Designing a minibinder against a GNAT family acetyltransferase

The binder covers a surface of this Oscillospiraceae protein formed mainly by an N-terminal strand and a helix, with a few contacts beyond them. The strand offers backbone hydrogen bonds, while the helix is nonpolar at one end and charged at the other.

Target sequence: MQIIFYPQQDSSQELREQILALEDRAWPSLRGAPWPQREHRVSLCGKENGLLIAHAAVAAAALSYKGQSYRAFGLCEVVVAPEYRGRGLALALIAAARETMQREGADLCVFTCEPELCGLYTRAGWRQLDRLSVCGGTAPGALHSDSLGLCTLLSLFSPKAVSHQSDFACGELILPLEEGELW

Starting binder, 66 residues: MKKLRLIITESGFFFLYDEEKNTMYPLSFDKEEAEKKLKEEFGIEVKDIEVIETKDGEINLENFKL

Here is the predicted structure of the unmutated complex.
Amino acid sequence: MQIIFYPQQDSSQELREQILALEDRAWPSLRGAPWPQREHRVSLCGKENGLLIAHAAVAAAALSYKGQSYRAFGLCEVVVAPEYRGRGLALALIAAARETMQREGADLCVFTCEPELCGLYTRAGWRQLDRLSVCGGTAPGALHSDSLGLCTLLSLFSPKAVSHQSDFACGELILPLEEGELW
Amino acid sequence: MKKLRLIITESGFFFLYDEEKNTMYPLSFDKEEAEKKLKEEFGIEVKDIEVIETKDGEINLENFKL
Repeated sequence: MQIIFYPQQDSSQELREQILALEDRAWPSLRGAPWPQREHRVSLCGKENGLLIAHAAVAAAALSYKGQSYRAFGLCEVVVAPEYRGRGLALALIAAARETMQREGADLCVFTCEPELCGLYTRAGWRQLDRLSVCGGTAPGALHSDSLGLCTLLSLFSPKAVSHQSDFACGELILPLEEGELW
Repeated sequence: MKKLRLIITESGFFFLYDEEKNTMYPLSFDKEEAEKKLKEEFGIEVKDIEVIETKDGEINLENFKL
């Protein structure tokens, strides 16, 4: 597998259709919705023999938290085609995403996942934090990760973020997302 | 002109990175397997490639109370 990086503005119609087909298999309840449904920074596209077999999206936003401003990155839409699972491809893809975030100057990465997937992300270098949660904005219907039973994954990359690491021991990170969105 | 670099991530994963194609080729978490793949699949010896180790944000001090 090779992992090719496409900034969102550089995605062709053909690439968008391939990503949509892959995501429709993973999330059938979202079938019929166009891709992309949210703004993101870059797509990581796993290809083998000319086929798109894996995808992840990297998002970024400004985070204000406990008196500091951070360039926060998120990892979204991680998928591997079912017939290619069990080969370590997801682990390679998320390791590449983590590396890209650091190279692009992220202060930190934070996102959420189903509990059964936490071990995958901790192998790639994120920490699971039981007392930290994420909220998808300030609207009344904003999603809260703890209410959804999701695990929170965090990496601190910059010296600024590391110097404030105790701030992340517990709390709620409010991301500037639209209602119904969560990383 | 050689635009290829060996990236060792903070978690210890080895990638071959082609900057011109903006493409990463996964190798391994295991150093010996990564070097073997680099040689066998790409014809590259480790001594002949620029190596980048990612170590940003390194120090998490454990606060053990004595």

All structures here are computed, and every verdict on binding comes from a predicted interface, not a measurement.

At the start, binder Asn22 and Met24 pair backbone to backbone with target Phe5 and Ile3. Binder Phe13 and Phe15 cover the helix's Ala92, Ala95 and Ala96, while binder Glu10 and Thr54 meet target Arg98 and Glu99, respectively. Each mutant changes the working design, the best binder so far, and is compared with it.

Mutant 1. With R5F and G57H together, the modelled interface deteriorates sharply. Binder Arg5, in the first strand, had no steady target contact, while the loop residue Gly57 made a backbone hydrogen bond to target Phe157. The mutant has no reliable docked position, so its contacts cannot be read. Glycine permits backbone shapes that histidine does not, and phenylalanine removes a charge, but neither change can be blamed alone. Both are dropped.

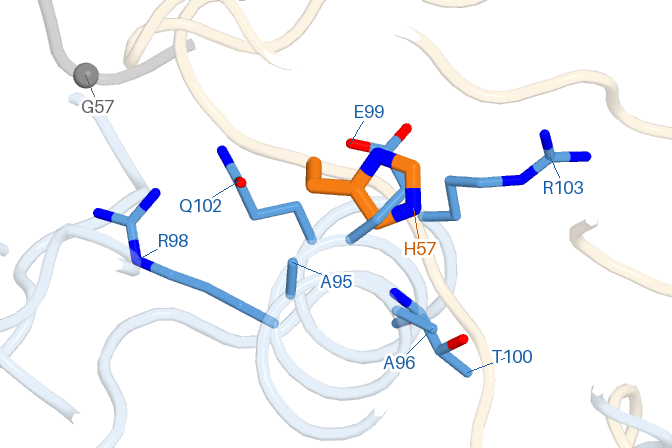
G57H laid onto the earlier design's pose near target Arg98, Glu99, Gln102 and Arg103, with the old side chain gray, the new one orange and target residues blue. Here and below, any dashes link polar atoms that lie close in one sampled model; the description keeps to bonds found in a majority of the models.

Mutant 2. E10D and Y17F come as a pair, and predicted affinity is higher. In its loop, binder Asp10 keeps the salt bridge that glutamate made with target Arg98 and adds a hydrogen bond to target Gln102. In the second strand, Phe17 only grazes target Arg103, against which tyrosine had packed. Binder Gly57 also loses its bond to target Phe157. The shorter acid may fit better between its partners, though the credit cannot be divided. This becomes the working design.

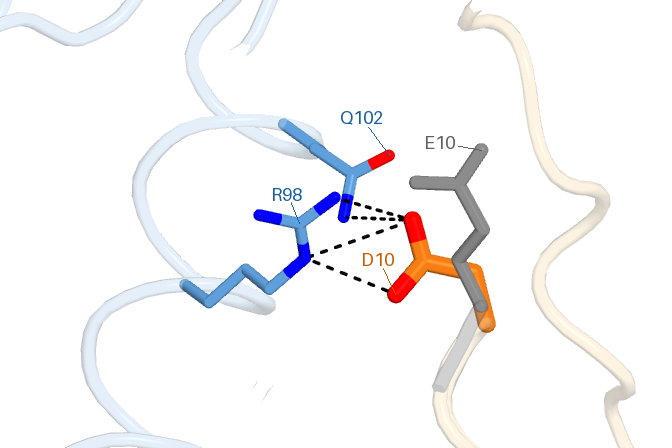
E10D with target Arg98 and Gln102.

Mutant 3. L61R leaves computed binding about level. Binder Leu61, in the second helix, packed against target Gln165 and made a backbone hydrogen bond to target Arg127. Arginine holds no steady contact, while binder Asp10 gains packing against target Arg98. The leucine's contacts seem dispensable, but the change earns no place in the working design.

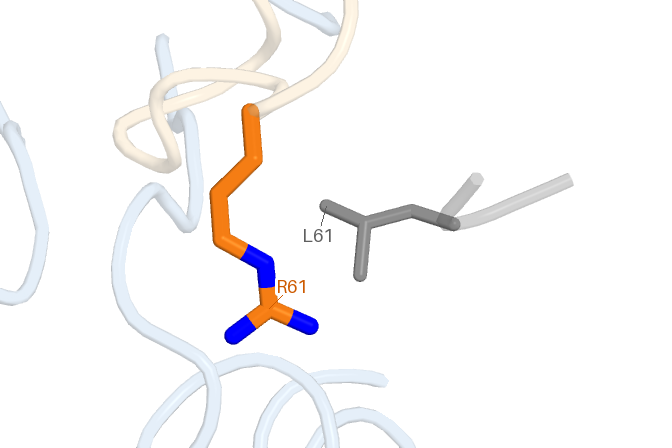
L61R, with the old binder laid onto the new pose and no target residue near enough to draw.

Mutant 4. The predicted effect of L66E is neutral. The binder's last residue gives up a nonpolar contact with target Ala169, and the glutamate finds no lasting partner. Elsewhere, binder Ile59 comes to rest against target Leu156. Chain ends are often mobile, which may be why a charge is tolerated here. Leu66 stays.

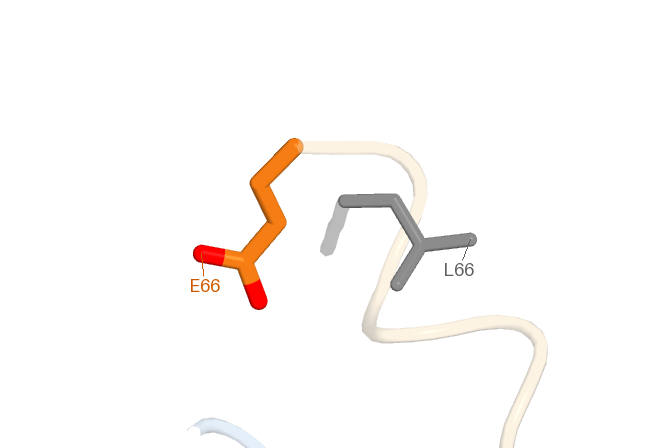
L66E, with the old binder laid onto the new pose and no target residue within drawing range.

Mutant 5. After F15L, the modelled interaction is about as strong as before. From the second strand, binder Phe15 covered target Ala95 and Ala96; leucine reaches Ala96 and Glu99 instead. Binder Thr23 also loses touch with target Ile4. A smaller hydrophobic side chain can apparently serve in this setting, but without a gain Phe15 is retained.

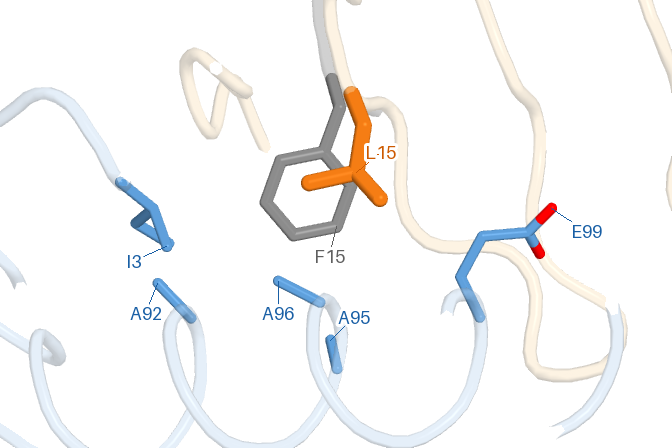
F15L among target Ile3, Ala92, Ala95, Ala96 and Glu99.

Mutant 6. T54L sends computed binding far down. Binder Thr54, in a loop, both packed against target Glu99 and hydrogen-bonded to it. Leucine keeps the packing but has no hydroxyl for the bond. A likely reading is that the target's carboxylate needs a polar partner and is poorly served by a bulkier, greasy neighbor. The working design keeps threonine.

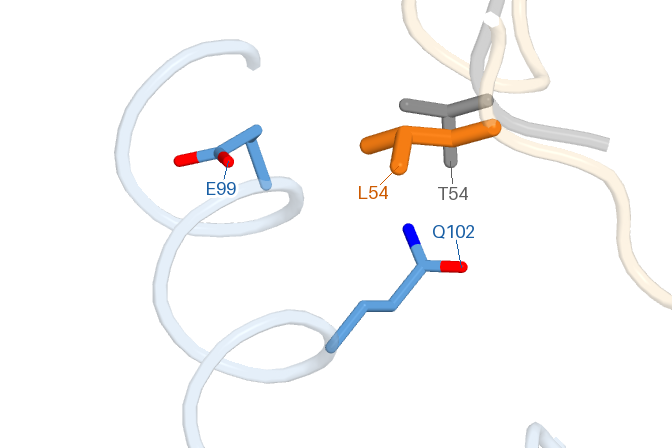
T54L beside target Glu99 and Gln102.

Mutant 7. Y25W makes little difference to predicted affinity. Either ring, projecting from the binder's third strand, lies against target Gln2, and the mutant loses the contact between binder Thr23 and target Ile4. The larger indole finds no additional partner, so its extra surface seems to go unused. Tyr25 remains.

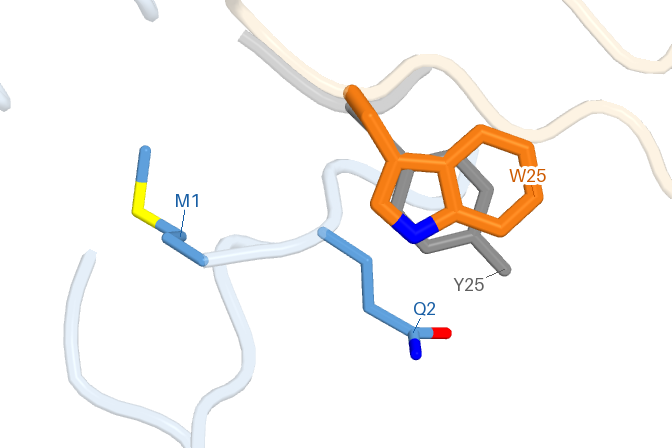
Y25W next to target Met1 and Gln2.

Mutant 8. With D10N, the modelled interaction gets much weaker. Asparagine is close to aspartate in size but uncharged: the salt bridge to target Arg98 becomes a hydrogen bond, and the bond to target Gln102 disappears. New packing of binder Ile59 against target Leu154 and Leu156, and of binder Leu61 against target Leu129, does not compensate. This points to the negative charge as important, and Asp10 stays.

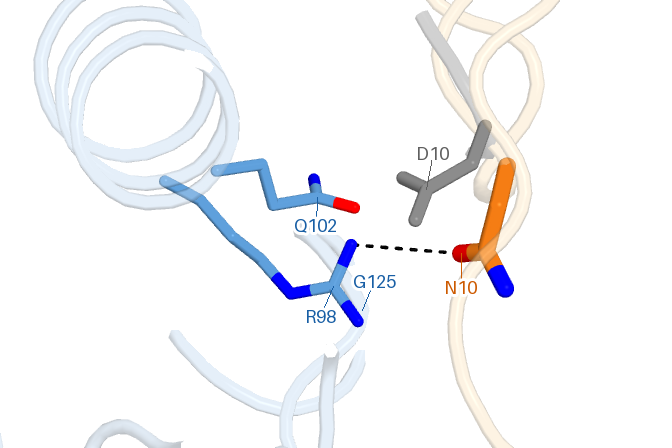
D10N with target Arg98, Gln102 and Gly125.

Mutant 9. For F29I, computed binding holds roughly steady. The binder's loop residue Phe29 lay against target Leu91 and Arg123, whereas the shorter, branched isoleucine keeps no steady contact. Losing that packing costs little, suggesting that the ring contributes less than its size implies. The change is not carried forward.

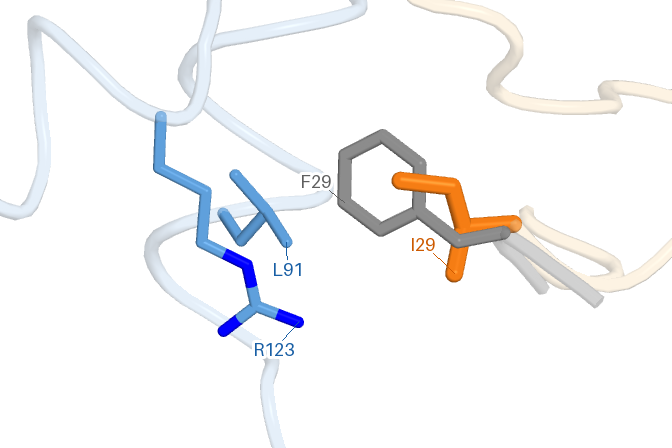
F29I near target Leu91 and Arg123.

Mutant 10. I59L leaves the modelled interface neither better nor worse. Binder Ile59, in a loop, packed against target Val162, and leucine merely brushes target Gln165. This position's partners vary from model to model, so it probably has no well-defined pocket. Isoleucine is kept.

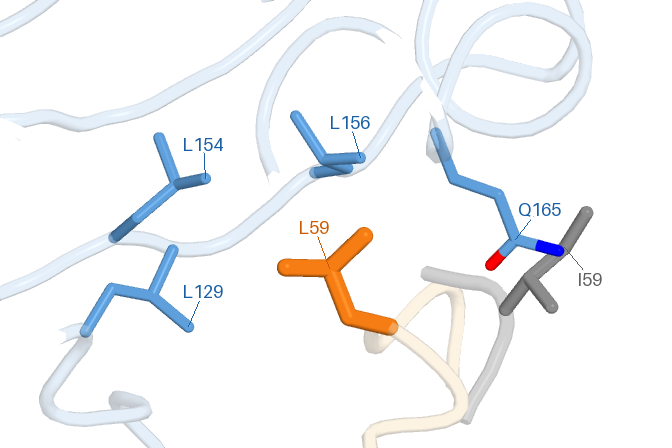
I59L, with the old binder laid onto the new pose, near target Leu129, Leu154, Leu156 and Gln165.

Mutant 11. The predicted effect of F13Y is positive. In the binder's second strand, tyrosine covers target Ala92 and Ala95 just as phenylalanine did. The small methyl groups of alanine let a flat ring lie close to a helix, which suits both residues. The added hydroxyl shows no new bond, so the contacts do not explain the gain. Tyr13 joins the working design.

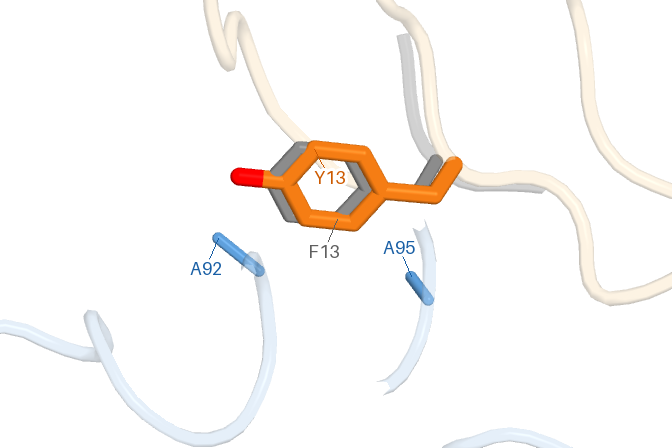
F13Y against target Ala92 and Ala95.

Mutant 12. F17Y combined with L66F gives essentially unchanged predicted affinity. In the working design's current model, binder Phe17 packs against target Arg103 and Leu66 has no steady partner. In the mutant, Tyr17 lacks that contact, while the terminal Phe66 reaches target Ala169. The effects may cancel or may both be small. Neither change is adopted.

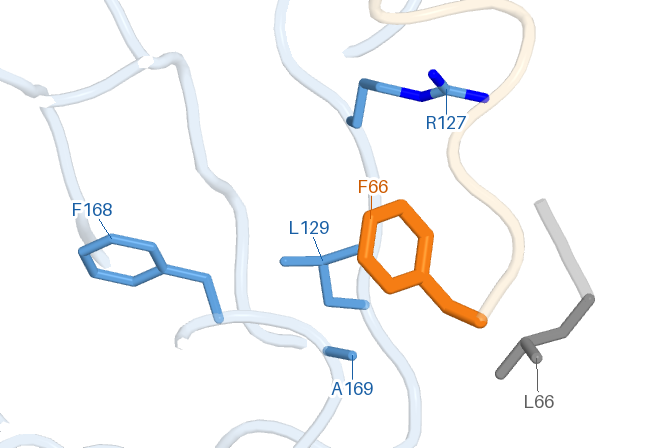
L66F, with the old binder laid onto the new pose, near target Arg127, Leu129, Phe168 and Ala169.

Mutant 13. L61N barely moves computed binding. The helical binder residue Leu61 packed against target Arg127, and the polar asparagine only skims target Val162. Since leucine, arginine and asparagine all fare similarly, this position probably bears little of the interface. Leucine stays.

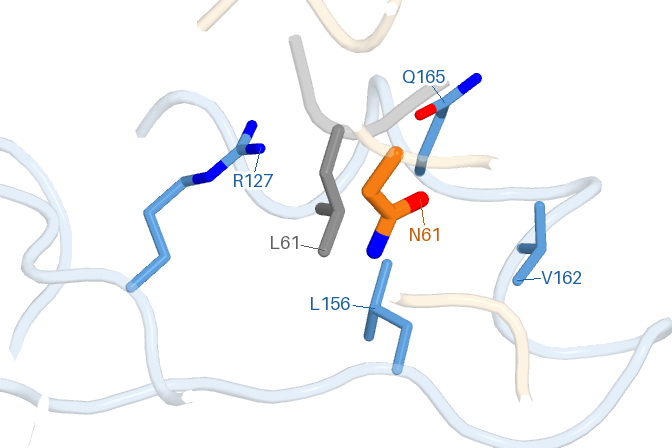
L61N with target Arg127, Leu156, Val162 and Gln165.

Mutant 14. With F29M, the modelled interface improves. Methionine keeps this binder loop's packing against target Leu91, and binder Tyr13 now reaches Leu91 too. Binder Leu61 and Phe64 leave target Arg127 and Gln165, and binder Arg5 comes near target Arg103, a normally unfavorable pairing of like charges. A flexible, unbranched chain may share Leu91 with the tyrosine better than a ring does, while retaining the reach that isoleucine lacked. Met29 is carried forward.

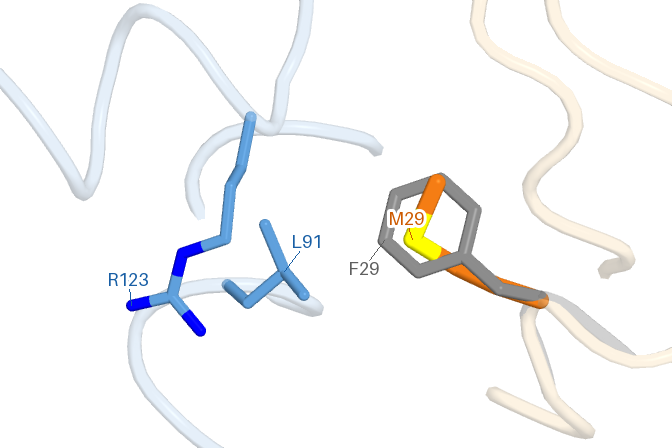
F29M near target Leu91 and Arg123.

Mutant 15. When F15L is paired with I52L, predicted affinity is lower. Binder Leu15 only grazes target Ala95, Ala96 and Glu99, where phenylalanine packed on the alanines. Position 52, in the binder's fourth strand, hardly touches target Arg103 with either side chain. Binder Thr23 loses target Gln2 and Ile4, while binder Phe64 and Leu66 gain target Arg103 and Thr100, respectively. Looser central packing is a plausible cause, but F15L alone was neutral in an earlier background, so I52L or the combination may be responsible. Both are dropped.

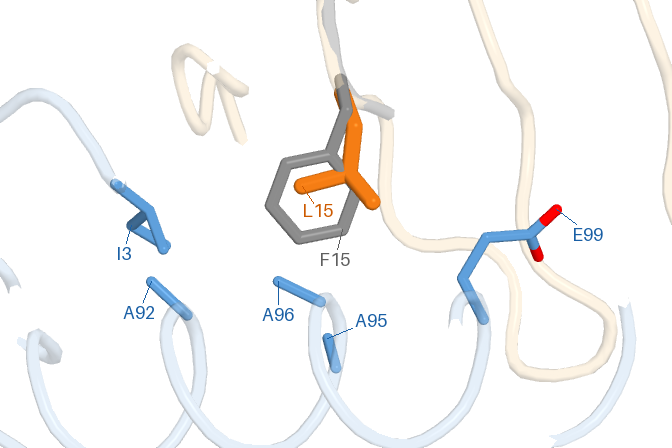
F15L among target Ile3, Ala92, Ala95, Ala96 and Glu99.

The best design overall is mutant 14, carrying E10D, F13Y, Y17F and F29M. Its interface is modelled with confidence, and its predicted binding is far stronger than that of the start.

Final sequence: MKKLRLIITDSGYFFLFDEEKNTMYPLSMDKEEAEKKLKEEFGIEVKDIEVIETKDGEINLENFKL

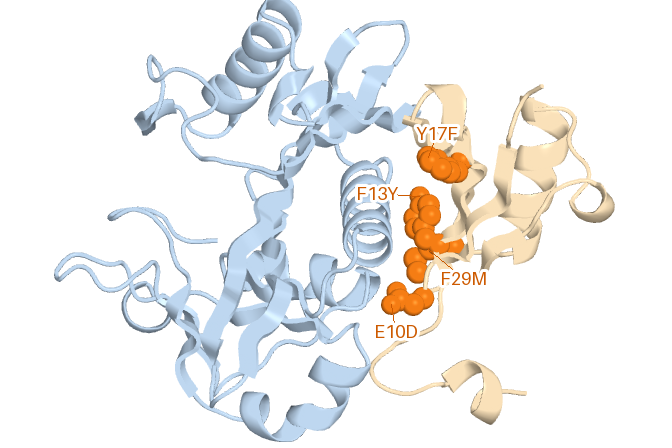
The whole final complex, with the target pale blue, the binder pale orange and the side chains that differ from the start as orange spheres.

Against this target, the predictions favor specific polar partners for the charged end of the helix: an acid at binder position 10, with aspartate reaching target Arg98 and Gln102, and a hydroxyl-bearing threonine at 54 for target Glu99. A neutral amide at 10 or leucine at 54 carries a large predicted cost. For the nonpolar patch from target Leu91 to Ala96, they favor tyrosine at binder position 13 and methionine at 29, with phenylalanine the safer choice at 15. Binder residues 22 to 26 lie along the target's N-terminal strand in the final model, as they do at the start; that backbone pairing and the packing of Met24 and Pro26 look worth preserving, though only position 25 was varied.

The predictions offer no reward for a larger ring at binder position 25 or for the changes tried at 59, 61 and 66, whose contacts come and go. They also argue against combining R5F with G57H, or F15L with I52L.